A binder for this site on a Mesorhizobium response regulator faces a mixed chemical problem. Glutamates, which are costly to strip of water, border a patch of aliphatic and aromatic side chains beside a loop of proline and glycine. The nonpolar surface has to be covered without leaving charges or backbone groups short of partners.

Target sequence: MLSPVVLVVEDEELISWNLEAELVEAGYTVALARSCAEAADFLDTHWPDVAVLDVRLSDGECIDAAKKLYANGVPFIVHSAFPPTDIDVAFRPGTSVSKPGGISDIVAEVTRLTASTKEPF

Starting minibinder, 90 residues: SKEAVRYLKEFERLFDEFVEAMEKGDKKKIKKLKKELVKVATKLAKAIGEEKVVKKLADEDAVLAKDDEYFLIVFYHLLNFLKLKVRKLQ

All structures and binding outcomes described here came from computation, and none from measurement.

The starting binder met the target mainly through helices 3 and 5. Helix 3 lay against the target's Leu14 and Trp17 and paired with Glu12 and Glu13, while helix 5 ran from the target's Pro100 loop past Asn18 to Glu25. Each trial altered the working design, the best found up to that point, and was compared with it. All substitutions were in the binder.

## Trial 1: positions 52, 56 and 84

Lys52→Leu, Lys56→Leu and Leu84→Val were computed to be highly unfavorable. No reliable complex emerged. On helix 3, Lys52 had rested on the target's Trp17 and Lys56 had formed salt bridges with Glu12 and Glu13; on helix 5, Leu84 had covered Ala21. Leucine cannot compensate a carboxylate, a plausible liability at 56, although the substitutions were not tested separately.

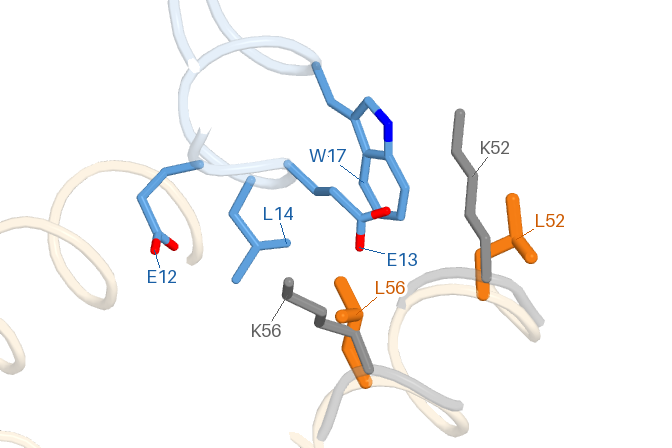
Lys56→Leu and Lys52→Leu near Glu12, Glu13, Leu14 and Trp17, with old side chains gray, new ones orange and target residues blue. Each close-up shows one of several predicted models, with close polar atoms joined by dashes; the text goes by what most predictions agree on, which may be fewer bonds.

## Trial 2: positions 70 and 72

Tyr70→Asn and Leu72→Gly, both in helix 5, left predicted binding essentially unchanged. Tyr70's hydrogen bond to the target's Glu12 disappeared, as did the packing of Leu72 on Pro100 and of the binder's Tyr76 on Gly101. These contacts seemed dispensable, but with nothing gained the working design stood.

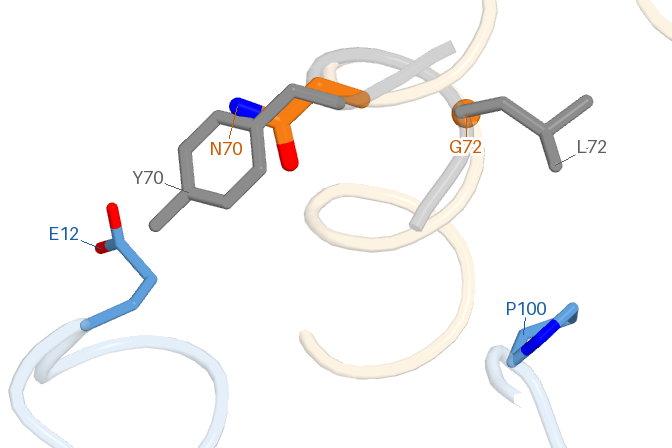
Tyr70→Asn and Leu72→Gly with the target's Glu12 and Pro100.

## Trial 3: positions 52 and 57

Lys52→Arg with Leu57→Arg was predicted to diminish binding sharply. The model could no longer place the binder with confidence. Arginine preserved the charge beside the target's Trp17, whereas Leu57 had made no stable target contact. If that leucine supported helix 3 from within the fold, a charge there could have been disruptive.

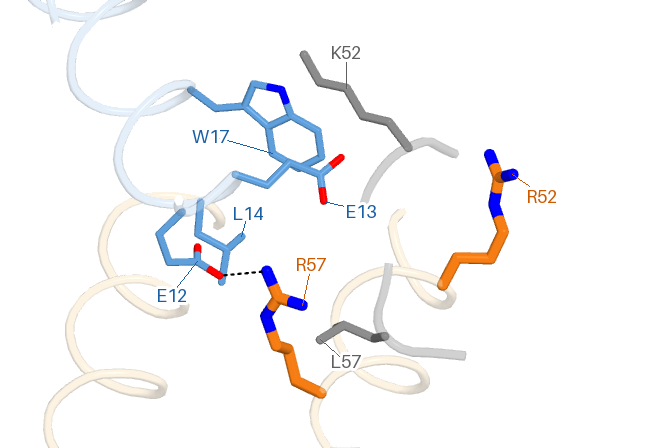
Leu57→Arg and Lys52→Arg with the target's Glu12, Glu13, Leu14 and Trp17.

## Trial 4: positions 57, 73 and 84

The combination of Leu57→Met, Ile73→Val and Leu84→Ile was computed to be very unfavorable. The binding mode became uncertain, although every side chain stayed nonpolar. Ile73 on helix 5 had packed against the target's Lys99 and Pro100, and Leu84 against Ala21. Valine may have been too short to reach the loop, but its share of the effect was unresolved.

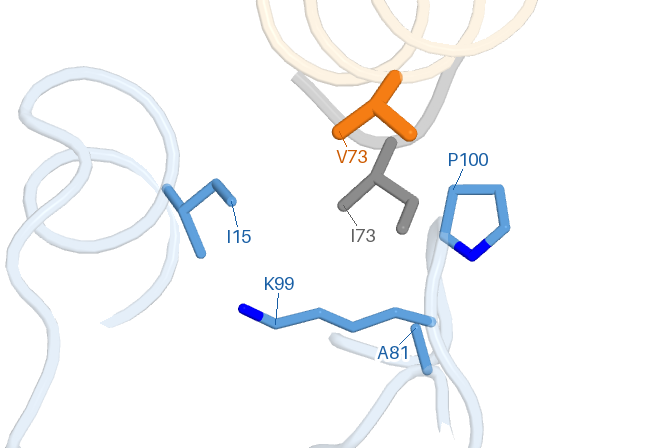
Ile73→Val with the target's Ile15, Ala81, Lys99 and Pro100.

## Trial 5: positions 77 and 81

His77→Leu and Phe81→Tyr, in the middle of helix 5, were predicted to diminish binding. Histidine had packed on the target's Ile15 and Asn18 and hydrogen-bonded to Asn18 and the Pro100 backbone. Leucine instead touched Leu14, bonding to Asn18 only through its backbone. Tyr81 kept the ring's packing on Trp17, Asn18 and Ala21, but the binder's Lys56 and Tyr70 lost their polar links to Glu12. The pattern suggested that position 77 benefited from a polar ring.

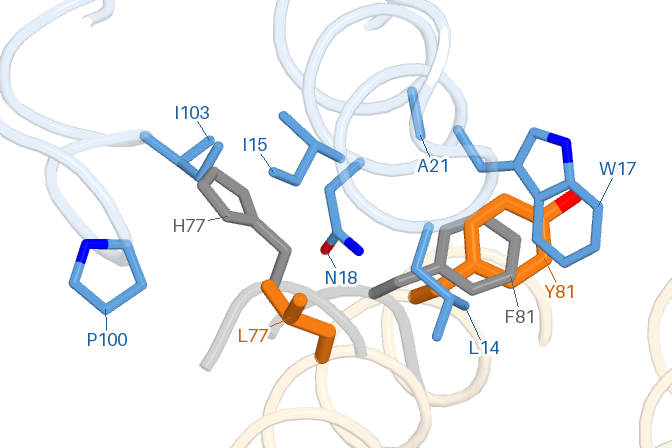
His77→Leu and Phe81→Tyr with the target's Leu14, Ile15, Trp17, Asn18, Ala21 and Pro100.

## Trial 6: positions 52 and 72

Lys52→Ile together with Leu72→Ile was computed to be unfavorable. Ile52 still lay on the target's Trp17, while Ile72 lost touch with Pro100. That contact had gone without predicted cost in trial 2, so it explained little. Beta-branched side chains suit helices poorly, which may have mattered.

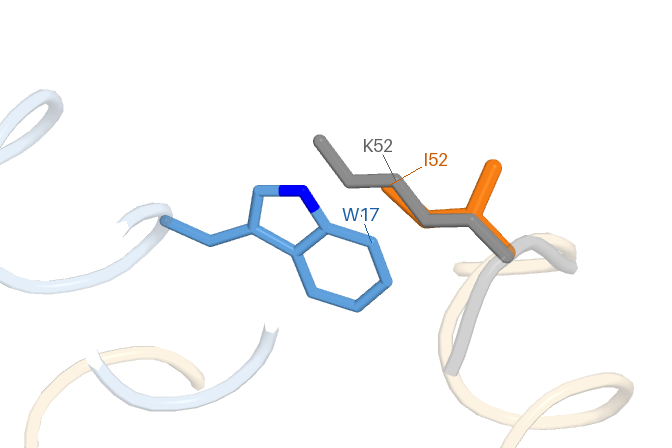
Lys52→Ile beside the target's Trp17.

## Trial 7: positions 52 and 56

For Lys52→Ala and Lys56→Arg, the computed effect was neutral. Even alanine reached the target's Trp17. Arg56 kept the salt bridge to Glu12 and the packing on Leu14, exchanging Glu13 for contact with Trp17. Either long cation appeared serviceable at 56, though the pair was not adopted.

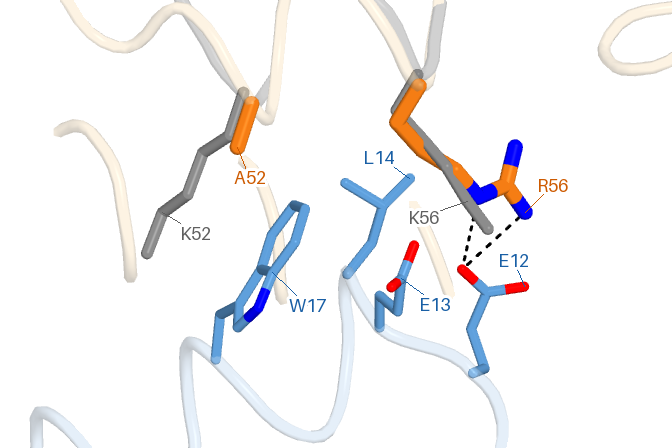
Lys56→Arg and Lys52→Ala with the target's Glu12, Glu13, Leu14 and Trp17.

## Trial 8: positions 52, 53 and 84

Predicted binding diminished with Lys52→Val, Val53→Ile and Leu84→Ile. Both helix 3 residues still met the target's Trp17, and Ile84 reached Glu22 as well as Ala21. The binder's Arg87 gained a salt bridge to Glu25, but His77 lost its hydrogen bond to the Pro100 backbone. Helix 5 may have shifted, gaining at its end while loosening in the middle.

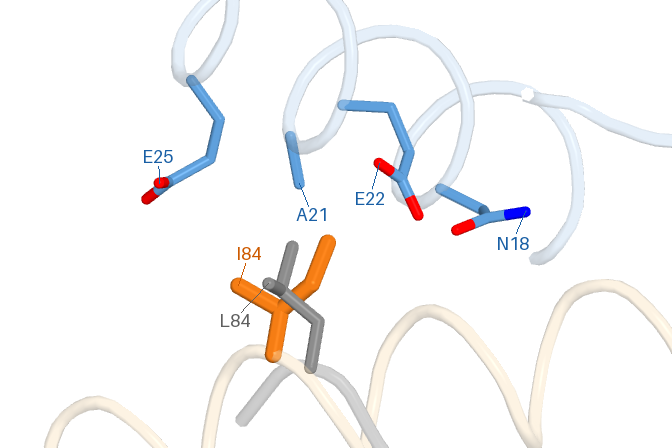
Leu84→Ile with the target's Asn18, Ala21, Glu22 and Glu25.

## Trial 9: positions 52 and 78

Lys52→Arg and Leu78→Arg were computed to be strongly unfavorable. No dependable docking geometry remained. Lys52 had lain on the target's Trp17, and Leu78 on helix 5 had only grazed Leu14. A bulky cation facing that nonpolar side chain was the likelier difficulty, since the substitution at 52 conserved charge.

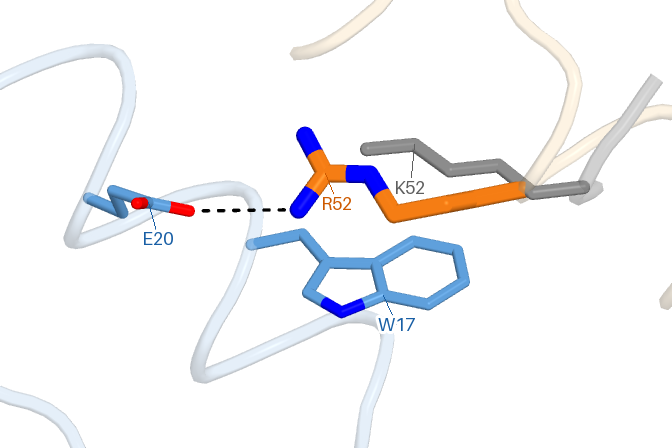
Lys52→Arg with the target's Trp17 and Glu20.

## Trial 10: positions 66 and 80

A steep drop in predicted binding followed Lys66→Asn and Asn80→Thr. The arrangement of the complex became unclear. Lys66, in a loop, had paired with the target's Glu12, while Asn80 on helix 5 had brushed Asn18 and Glu22. These contacts hardly accounted for so large an effect; threonine's branching may have strained the helix.

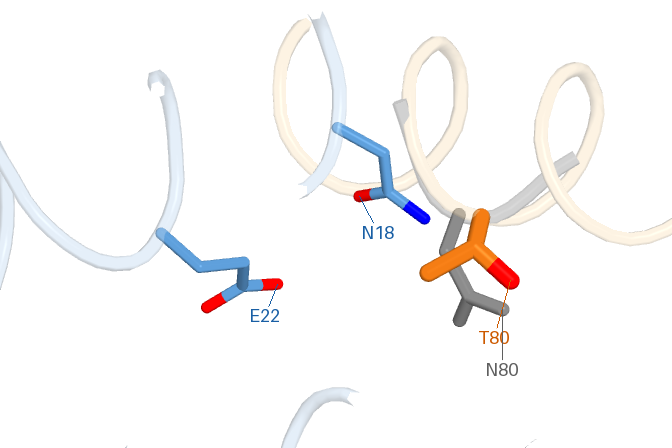
Asn80→Thr with the target's Asn18 and Glu22.

## Trial 11: positions 56, 73 and 84

Lys56→Asn, Ile73→Val and Leu84→Phe were predicted to diminish binding greatly. The model settled on no convincing complex. The set removed a cation from the target's Glu12 and Glu13, shortened the side chain against Lys99 and Pro100, and put a ring where leucine had met Ala21. Any of these could have contributed.

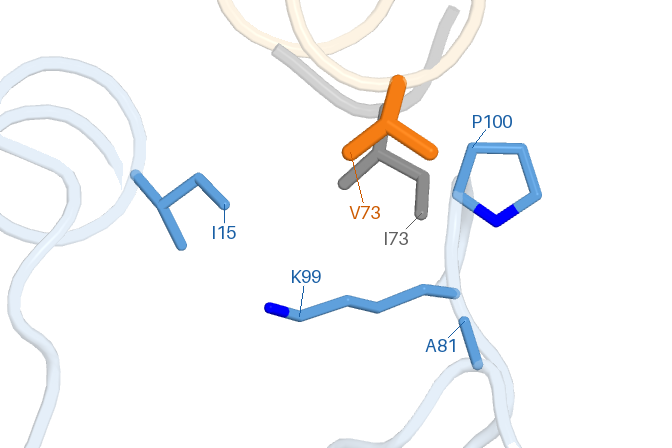
Ile73→Val shown with the target's Ile15, Ala81, Lys99 and Pro100.

## Trial 12: positions 69 and 78

Glu69→Ser and Leu78→Ala, both in helix 5, were computed to be favorable. Where leucine had only skimmed the target's Leu14, alanine packed against it, and the binder's Val53 now did so too. A smaller side chain may have let the helices settle closer. Position 69 made no stable contact in either form, though removing an acid could have eased repulsion from the acidic site. This became the working design.

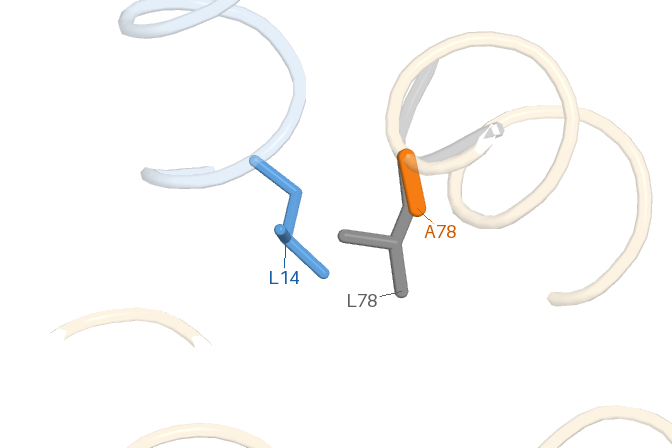
Leu78→Ala beside the target's Leu14.

## Trial 13: positions 81 and 84

Phe81→Lys with Leu84→Pro was computed to be severely unfavorable. A well-defined complex was no longer found. Phe81 had covered the target's Trp17, Asn18 and Ala21, and Leu84 had lain along Ala21, Glu22 and Glu25. Lysine put a charge on a largely nonpolar patch, and proline, lacking an amide hydrogen, probably disturbed helix 5.

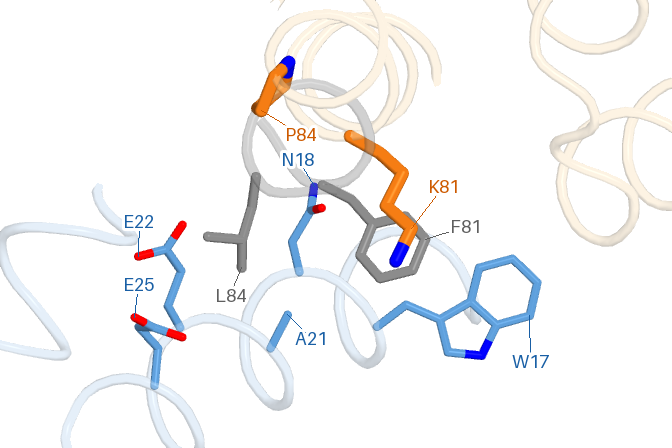
Phe81→Lys and Leu84→Pro with the target's Trp17, Asn18, Ala21, Glu22 and Glu25.

## Trial 14: positions 66, 74 and 88

Lys66→Asn, Val74→Ala and Lys88→Tyr made no appreciable difference to predicted binding. The loop's salt bridge to the target's Glu12 vanished, and at the end of helix 5 Tyr88 replaced a salt bridge to Glu25 with a hydrogen bond. Ala74 kept Glu12, but both it and the binder's Val53 lost Leu14. The set was not retained. Its tolerance of Asn66 pointed toward Thr80 as the problem in trial 10.

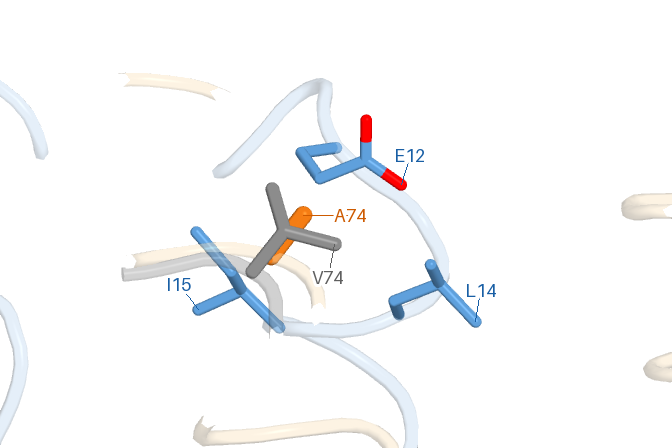
Val74→Ala with the target's Glu12, Leu14 and Ile15.

## Trial 15: positions 48 and 77

Ile48→Val and His77→Tyr were predicted to boost binding. Tyrosine kept histidine's packing on the target's Ile15 and Asn18 and extended it to His79, Lys99, Pro100 and Ile103. Hydrogen bonds to His79 and the Gly101 backbone replaced those to Asn18 and Pro100. A longer ring with a polar tip seemed to suit this recess, even though the binder's Lys66 salt bridge and Phe81 backbone hydrogen bond lapsed. Position 48, in helix 2, stayed clear of the target, and its contribution was unknown. Both substitutions were carried forward.

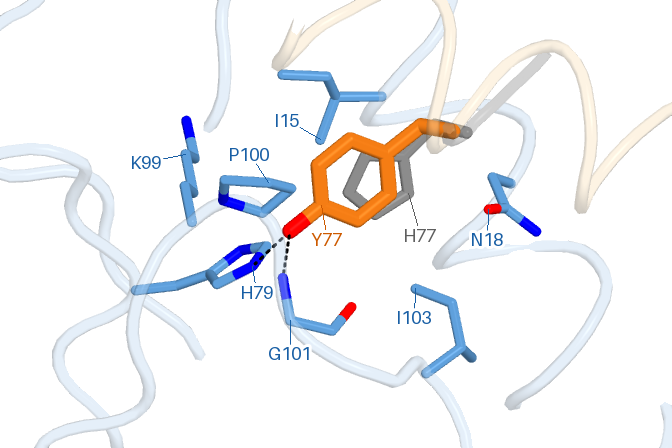
His77→Tyr with the target's Ile15, Asn18, His79, Lys99, Pro100, Gly101 and Ile103.

## Trial 16: positions 77, 81 and 84

Together, Tyr77→Trp, Phe81→Leu and Leu84→Tyr were computed to be highly unfavorable. Tryptophan made broad contact but lacked the hydrogen bonds to the target's His79 and Gly101. Leu81 gave up the packing on Trp17, Asn18 and Ala21, Tyr84 left Ala21, and the binder's Val53 lost Leu14 and Trp17. New hydrogen bonds to Glu12, Asn18 and Pro100 apparently could not replace this nonpolar cover.

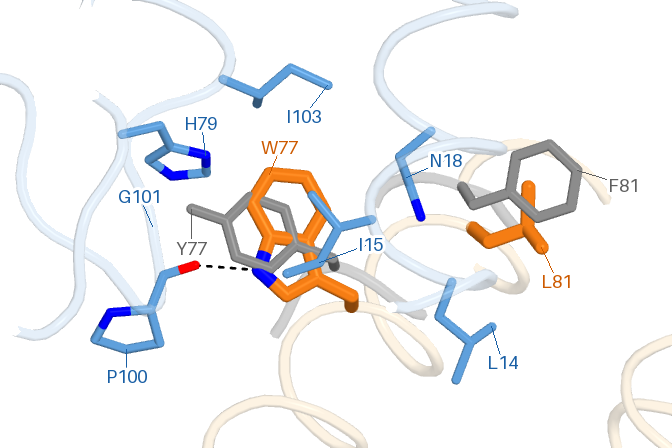
Tyr77→Trp and Phe81→Leu with the target's Leu14, Ile15, Asn18, His79, Pro100, Gly101 and Ile103.

## Trial 17: positions 53 and 80

Val53→Ala and Asn80→Gln were predicted to diminish binding. Valine had spanned the target's Leu14 and Trp17, whereas alanine scarcely reached Trp17. Gln80 remained as marginal to Asn18 as asparagine had been. Lost nonpolar packing was the simplest reading, despite the return of the binder's Lys66 salt bridge to Glu12.

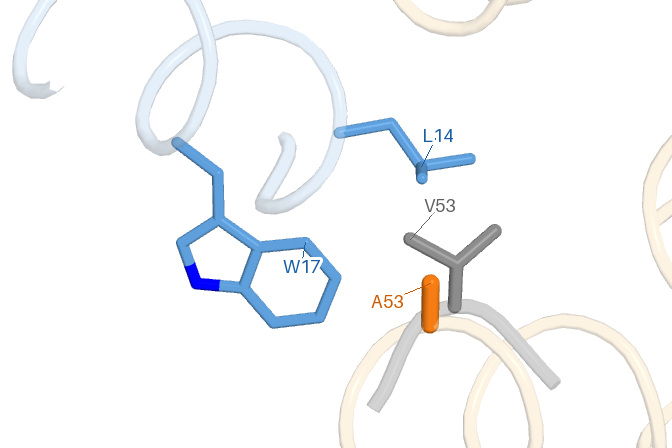
Val53→Ala with the target's Leu14 and Trp17.

## Trial 18: positions 58 and 77

The pairing of Ala58→Gly with Tyr77→His was computed to be unfavorable. Histidine regained its hydrogen bond to the target's Asn18 but no longer reached His79, Ile103 or the Pro100 loop. This supported a role for tyrosine's length, although glycine, which made no stable target contact, could also have loosened helix 3.

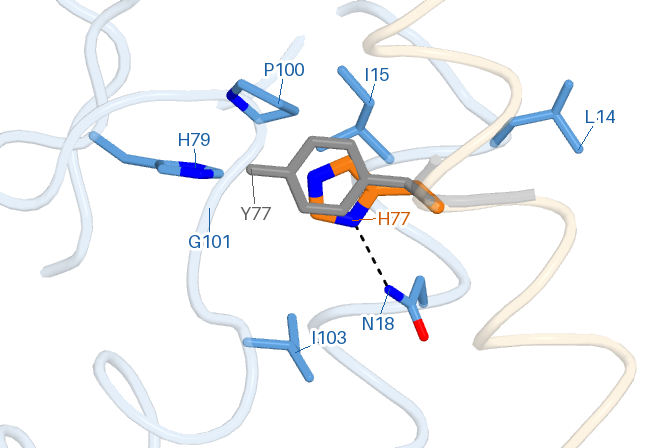
Tyr77→His with the target's Ile15, Asn18, His79, Pro100, Gly101 and Ile103.

## Trial 19: positions 15, 52 and 67

Phe15→Tyr, Lys52→Arg and Asp67→Ser were predicted to boost binding. Tyr15 on helix 1 came into faint contact with the target's Pro100, Arg52 took lysine's place on Trp17, and loop position 67 stayed out of contact. These small shifts did not explain the gain; guanidinium stacking on the indole or the removal of another acid may have helped. All three were kept, and Arg52's presence here suggested that its partners had caused the trouble in trials 3 and 9.

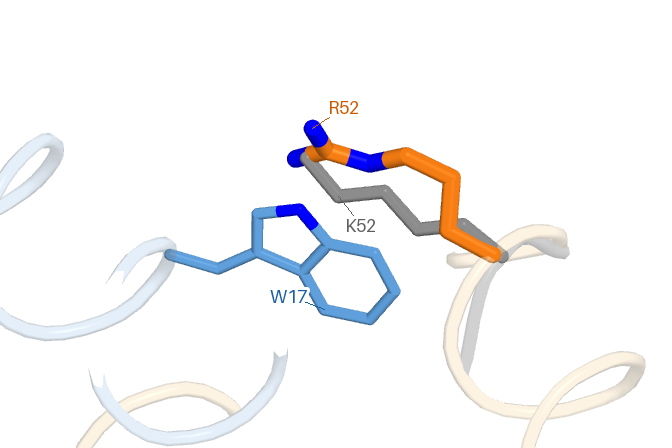
Lys52→Arg beside the target's Trp17.

## What the site asks of a binder

The design from trial 19 was the best overall, with a confidently modelled interface and predicted binding far above that of the start. It carried Phe15→Tyr, Ile48→Val, Lys52→Arg, Asp67→Ser, Glu69→Ser, His77→Tyr and Leu78→Ala.

Final sequence: SKEAVRYLKEFERLYDEFVEAMEKGDKKKIKKLKKELVKVATKLAKAVGEERVVKKLADEDAVLAKSDSYFLIVFYYALNFLKLKVRKLQ

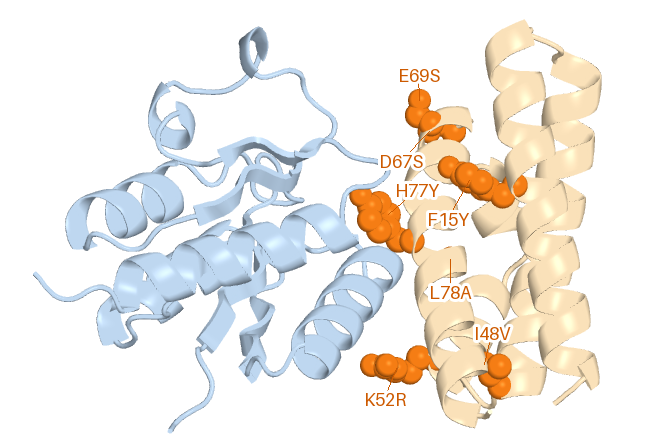
The final complex, with the target pale blue, the binder pale orange and side chains that differ from the start as orange spheres.

The predictions favored a polar-tipped aromatic at binder position 77, with tyrosine reaching the target's His79 and Gly101 backbone. Around it they favored closely fitted nonpolar side chains: Phe81 over the target's Trp17 and Ala21, Val53 across Leu14 and Trp17, a small Ala78 against Leu14, Ile73 on Lys99 and Pro100, and Leu84 on Ala21. On helix 3 they favored a long cation at 56 facing Glu12 and Glu13, and accommodated arginine at 52 on Trp17. The binder's contacts from 66, 70, 72 and 88 appeared more negotiable.

The predictions disfavored combinations that removed the charge at 56, introduced one at 57, 78 or 81, shortened 53 or 73, or put threonine at 80 or proline at 84. Since substitutions always came in groups, these remained inferences. Overall, the modelled site favored a filled recess and close cover of its nonpolar patch over extra salt bridges at the rim.